# Tuning a minibinder against a TIGR04076 family protein

## The starting design

The starting design was a 92-residue minibinder, and its target was an archaeal TIGR04076 family protein, possibly a single domain of it.

Target sequence: MYKLILEVTQVPKKCAAGYKIGDKIVIEDPKIMLNESTNVCLYALSSLMPYLTPLSRELMKDDWMSNVTELSCQDPSDAVRFRVTRVKSTP

Starting binder: GDKWVIVRYYYADDPENKNYFSFRDAPLFSDDPNFIKSIVRTFVENLGMGEVVSIEVLDRREEDGVEIATVEARFRTSNGEERTAIWELLVQ

The two are predicted to dock like this:
Amino acid sequence: MYKLILEVTQVPKKCAAGYKIGDKIVIEDPKIMLNESTNVCLYALSSLMPYLTPLSRELMKDDWMSNVTELSCQDPSDAVRFRVTRVKSTP
Amino acid sequence: GDKWVIVRYYYADDPENKNYFSFRDAPLFSDDPNFIKSIVRTFVENLGMGEVVSIEVLDRREEDGVEIATVEARFRTSNGEERTAIWELLVQ
């Protein structure tokens, strides 16, 4: 299992959620770790959902998910961007 | 690879309502149809849209240096209804 750290690397000109560069959202599937996370934008969450469970699992080298390094809400040119870090959890 | 992949889809019966996702792919985006299908399958499954019935690459083209793949996904919902979504993958 992997703990996911999503770190904000870009904010749009107007960000309703008030994200700042360096803000973090930490996920230990199926939980968002509130004590390690900033506010979670509903629209950002919906855009991230298809990645969160797969990225929390062990991935084969040929799985396209194993090479995902950054996520964006929508068009990455003017959206919140998150750098993805996966931290292996020891059983 | 250091490209962005923009993924958008719409249901075939509701084409005006599009949904968007974006990810940065490290070096491995591939023009292999099976690789492209595997991306779409991942989204259908992890968005809870249904059980995949079929995935077909309908079209592939390049416009102004942007690669575009159009993919049809058919899936069965939990109610047993078969639905179709059109997926577009833009690589830039």

Nothing was measured: all structures and outcomes here came from computational prediction.

The binder's strand 2 paired with a target strand, with backbone hydrogen bonds running from binder S22, R24 and A26 to target S72, E70, T69 and N67. Binder W4, on strand 1, lay over target E70, L71, S72, P76 and R81. Next to the paired strands, binder F21, F23 and helix 1 covered a largely hydrophobic patch around target P50, Y51 and W64. Each round mutated the template, meaning the best design so far.

## The paired strands

Round 1 introduced R24->K + S38->Y, and the predicted effect on binding was strongly detrimental. Binder R24 had formed a salt bridge with target E70, while S38 on helix 1 only grazed target W64. Lysine kept the charge but had less reach, and tyrosine added considerable bulk. The variant could not be placed reliably on the target, so neither mutation could be singled out.

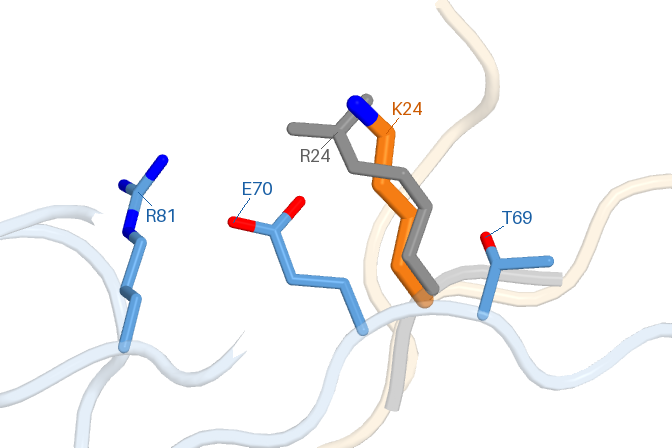
R24->K is shown by target T69, E70 and R81, with the old side chain gray, the new one orange and target residues blue. Throughout, dashed lines are the polar contacts of just the one model drawn; a bond that most other predictions lack is treated as absent in the text.

For binding to the target, S22->K + N46->L in round 2 was predicted to be very harmful. Binder S22 had sat against target P76 and hydrogen-bonded to the Q74 backbone, and N46 had rested on target P50 and P54. A long, charged lysine may have suited that site poorly, but the model gave no dependable complex to check.

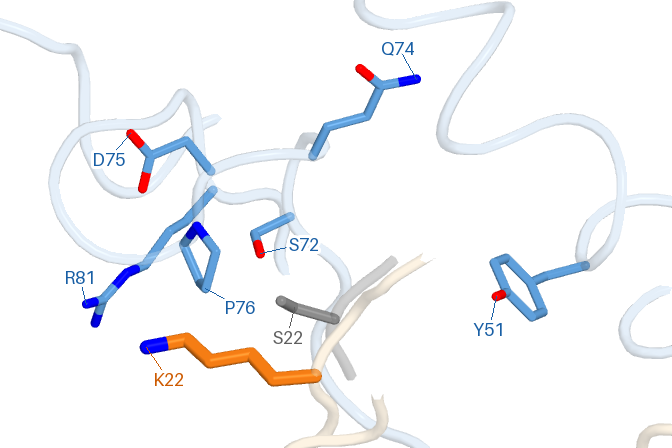
S22->K is shown with target Y51, S72, Q74, D75, P76 and R81.

With S22->G + F23->I introduced in round 3, the computed verdict was severe impairment. Binder F23 had lain among target Y51, W64 and V68. Glycine tends to loosen a strand and isoleucine lacks a flat ring, so either could have contributed. The binding arrangement was again uncertain.

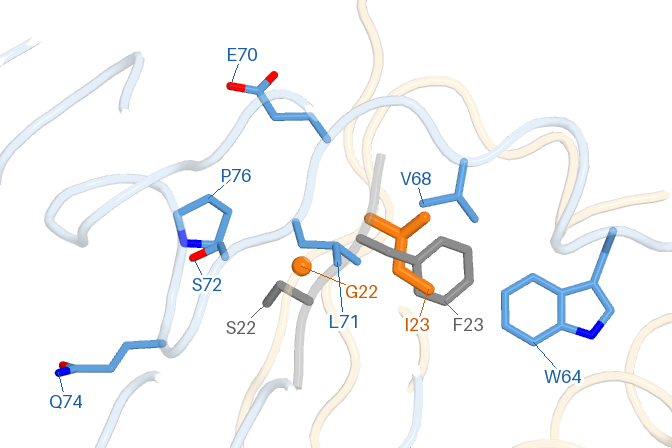
S22->G + F23->I is shown with target W64, V68, E70, L71, S72, Q74 and P76.

In round 4, adding S22->A alone was expected to make binding tighter. Alanine kept the backbone pairing with target S72 and the contact with P76, but lost the hydrogen bond to Q74 and, in this model, a backbone bond to Y51. The serine hydroxyl was apparently dispensable, perhaps because a nonpolar group cost less to bury beside a proline. This variant became the template.

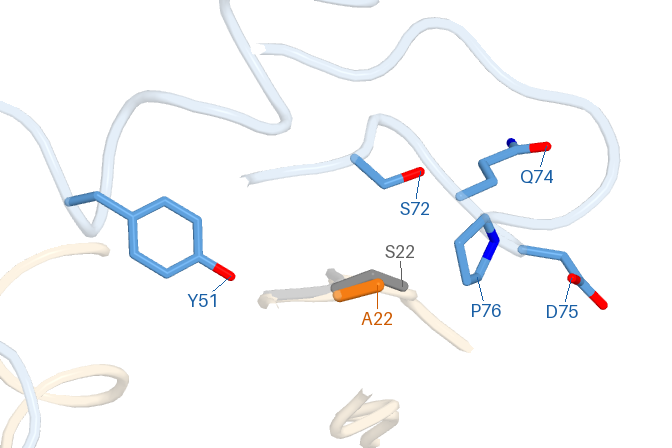
S22->A is shown with target Y51, S72, Q74, D75 and P76.

The F21->M + A22->L + F23->I + D25->Q variant of round 5 was predicted to bind far more weakly than the template. It removed both the ring of binder F21, which had covered target S47 and P50, and that of F23. Losing both aromatics was a plausible cause, but with several mutations and no trustworthy placement it remained a guess.

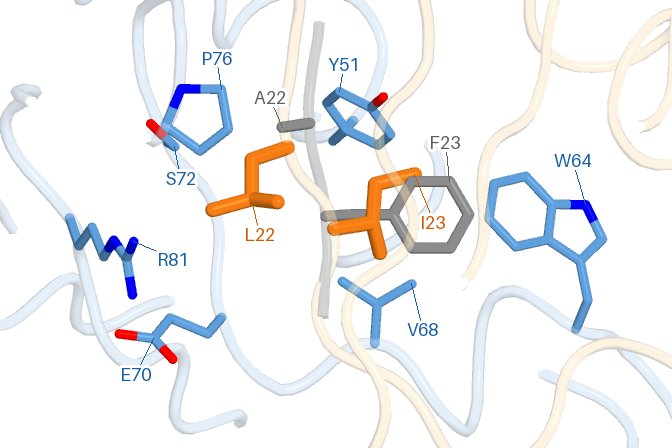
A22->L and F23->I are shown with target Y51, W64, V68, E70, S72, P76 and R81.

## The N-terminal segment and strand 2

Against the target, the D2->E + I6->T + F21->Y + D25->A variant of round 6 performed better than the template in the prediction. The longer binder E2 reached target T69 and hydrogen-bonded to it, where D2 had made no lasting contact. Binder A25 settled against target N67 and V68, whereas D25 had only brushed W64 and N67. Binder Y21 kept the contacts with target S47 and P50, and T6 largely withdrew from P76. The credit could not be divided, and all four mutations were carried forward.

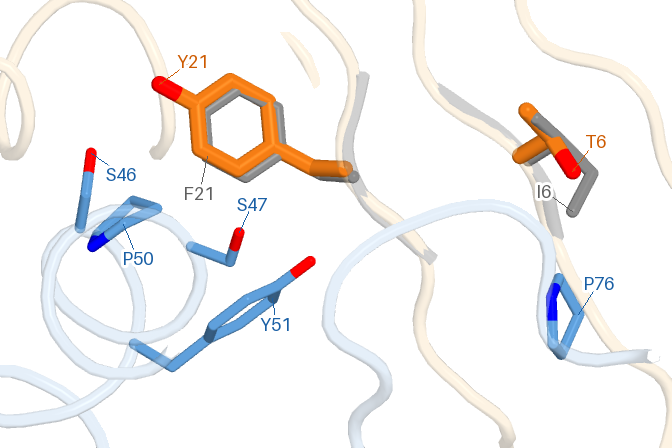
F21->Y and I6->T are shown with target S46, S47, P50, Y51 and P76.

In round 7, the modelled effect of E2->N + W4->D on binding was unfavorable. Binder N2 lost the hydrogen bond to target T69. Binder D4 gained a salt bridge with target R81 but gave up the tryptophan's broad coverage, and the salt bridge from binder R24 to target E70 disappeared. The new charge pair apparently did not repay those losses, and the template stayed.

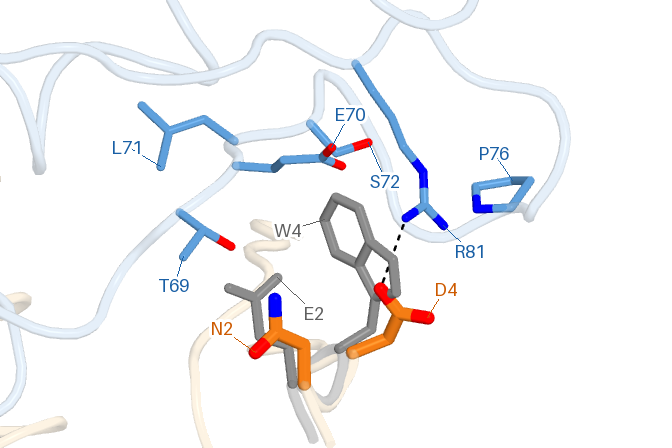
E2->N + W4->D is shown with target T69, E70, L71, S72, P76 and R81.

For predicted binding, A22->F + A26->H in round 8 was beneficial. Binder F22 spread across target Q74, D75 and P76 with the backbone pairing intact, and H26 extended its position's contact from target N67 to T69. Elsewhere, binder T42 gained target P54 while A25 lost V68. Both rings probably covered surface that alanine had left open, and they entered the template together.

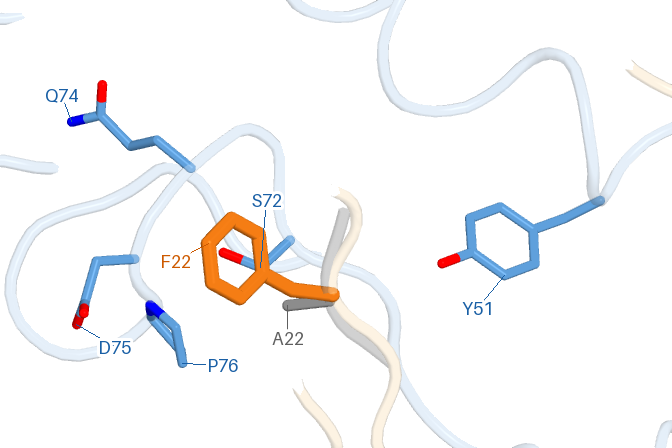
A22->F is shown with target Y51, S72, Q74, D75 and P76.

When Y21->H + A25->Q was introduced in round 9, the predicted verdict was impairment. Binder H21 still touched target S47 and P50 and even added a hydrogen bond to the S47 backbone, while Q25 met target N67 as alanine had. The contacts did not explain the decline, though a smaller, more polar ring may have suited the proline less well.

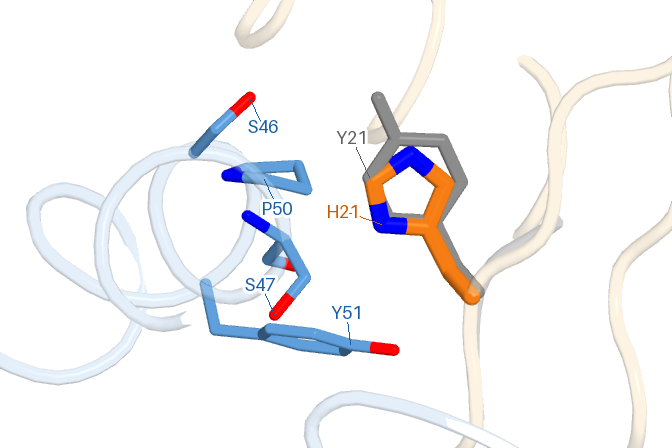
Y21->H is shown with target S46, S47, P50 and Y51.

Adding F22->L + A25->G + H26->Q + L47->W in round 10 was expected to make binding much weaker. The set removed the rings at binder positions 22 and 26, put a flexible glycine in strand 2, and enlarged binder L47 where it met target P50. No credible complex emerged to separate these effects.

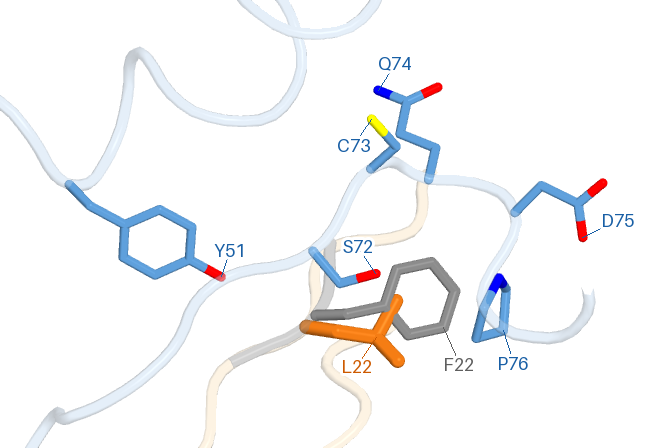
F22->L is shown with target Y51, S72, C73, Q74, D75 and P76.

The E2->R + R24->W variant of round 11 was predicted to show far weaker binding than the template. Binder R2 still hydrogen-bonded to target T69 but lacked the salt bridge to R83 that E2 made in the template's model. Binder W24 kept the strand pairing but could not form a salt bridge with target E70, and binder H26 lost its backbone bond to N67 and its contact with T69. Nearby like-charge pairs were also removed, yet the lost attractions seemed to matter more.

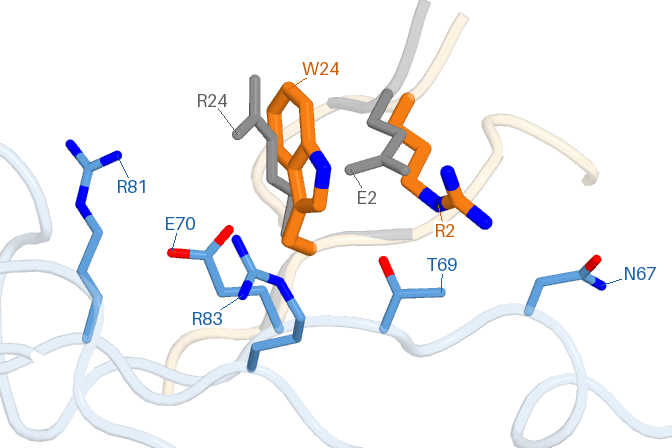
E2->R + R24->W is shown with target N67, T69, E70, R81 and R83.

Against the target, the F22->T variant of round 12 was computed to perform worse than the template. Threonine hydrogen-bonded to the target Q74 backbone, as serine had, and still touched P76. It lost the ring's packing against Q74 and D75, along with the backbone pairing to S72. As in round 4, a hydroxyl seemed less useful here than nonpolar contact.

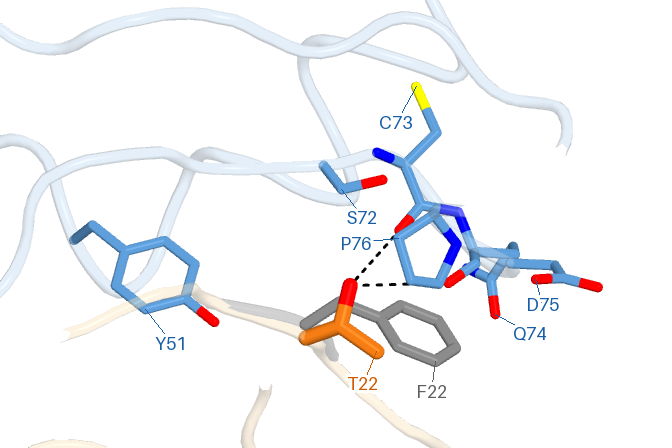
F22->T is shown with target Y51, S72, C73, Q74, D75 and P76.

## Helix 1 and the flanks of the interface

The predicted effect of F23->I + T42->M in round 13 was strongly detrimental. Binder I23 still met target Y51, W64 and V68 and added L71, while M42 added M65. However, binder T42's hydrogen bond to target W64 was gone, as was the backbone bond from F22 to Y51. Touching more residues evidently did not ensure a better fit. F23->I had fared very badly each time, though never on its own.

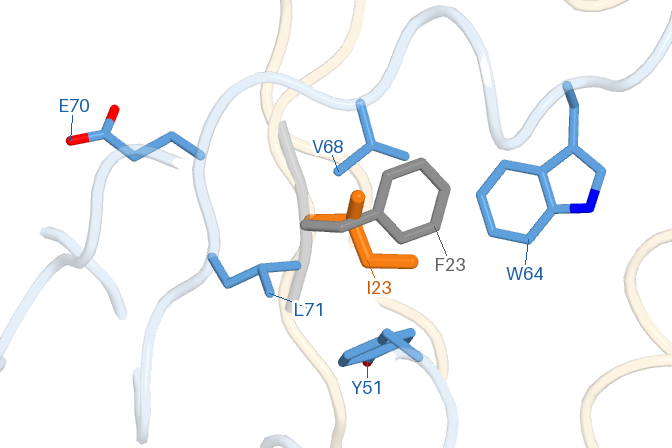
F23->I is shown with target Y51, W64, V68, E70 and L71.

For binding, A25->N + F35->Y + I39->A + L47->A in round 14 was modelled as highly damaging. Binder F35 and I39 had rested on target W64, and L47 on P50. The alanines probably stripped hydrophobic cover from this patch, but the complex was too uncertain to show it.

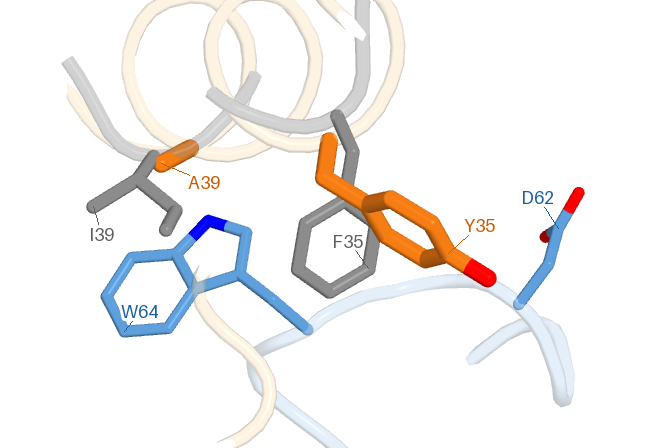
F35->Y and I39->A are shown with target D62 and W64.

With H26->Y + V71->A introduced in round 15, the computed verdict was improvement. Binder Y26 kept the backbone bond to target N67 and the contacts with N67 and T69, and binder A25 regained target V68. Binder position 71, on strand 4, made no lasting target contact before or after. The larger ring may have fitted better, though an indirect effect of A71 could not be excluded. Both were carried forward.

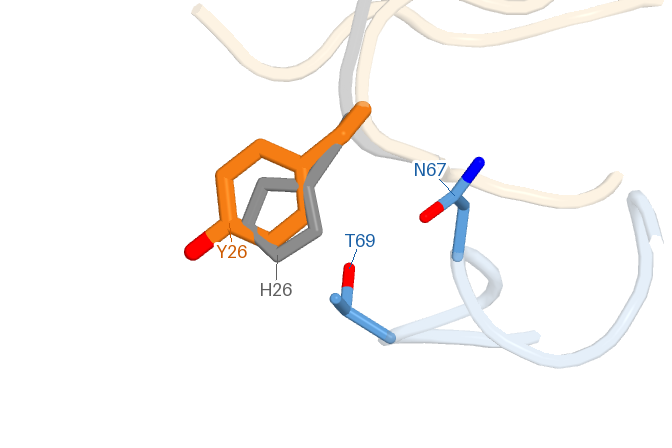
H26->Y is shown with target N67 and T69.

Adding F22->A + V53->L in round 16 was expected to make binding weaker. Binder A22 kept its pairing with target S72 but lost the contacts with Q74, D75 and P76 and the backbone bond to Y51. Binder T42 also lost target P54. Binder position 53 lay outside the interface, so the missing ring was the likelier cause, consistent with round 12.

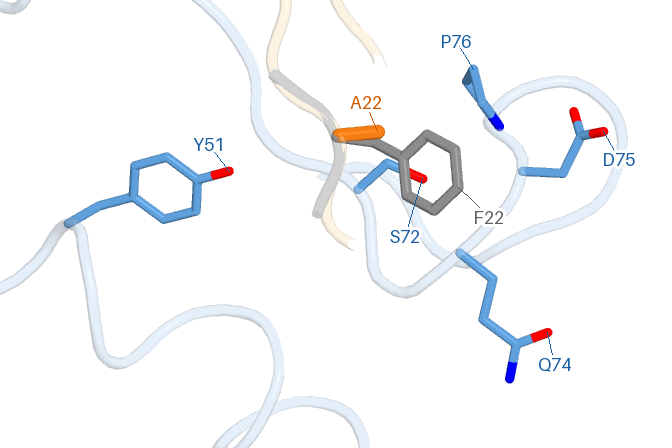
F22->A is shown with target Y51, S72, Q74, D75 and P76.

## The resulting design

The best design was the round 15 variant, which differed from the start by D2->E + I6->T + F21->Y + S22->F + D25->A + A26->Y + V71->A. Its interface was modelled with confidence, and its predicted binding was far better than that of the starting design.

Final binder: GEKWVTVRYYYADDPENKNYYFFRAYPLFSDDPNFIKSIVRTFVENLGMGEVVSIEVLDRREEDGVEIATAEARFRTSNGEERTAIWELLVQ

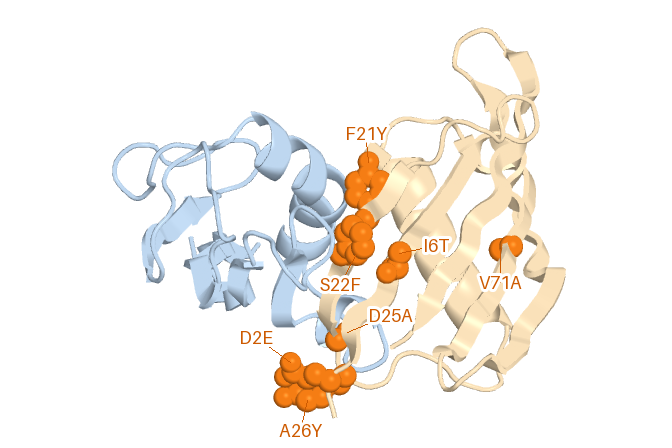
The final complex is shown with the target pale blue, the binder pale orange and the side chains that differ from the start as orange spheres.

## What the target wanted from a binder

The predictions favored a binder strand paired along target N67 to S72 and rich in aromatic side chains. The clearest evidence was at binder position 22, where alanine beat serine and phenylalanine, covering target Q74 to P76, beat threonine. Other preferences rested on combined mutations: tyrosine at binder 21 over target P50, phenylalanine at 23 against Y51 and W64, a small alanine at 25, and tyrosine at 26 beside N67 and T69.

Around that strand, the favored design had binder W4 spread over the target strand and P76, E2 hydrogen-bonded to target T69, and R24 paired with target E70. Helix 1 kept hydrophobic F35, I39, F43 and L47 on the W64 and P50 patch, with T42 hydrogen-bonded to W64.

The predictions argued against sets of mutations that removed interface rings, put glycine in the paired strand, replaced R24 or trimmed the helix face. A new hydrogen bond or salt bridge did not make up for lost aromatic packing.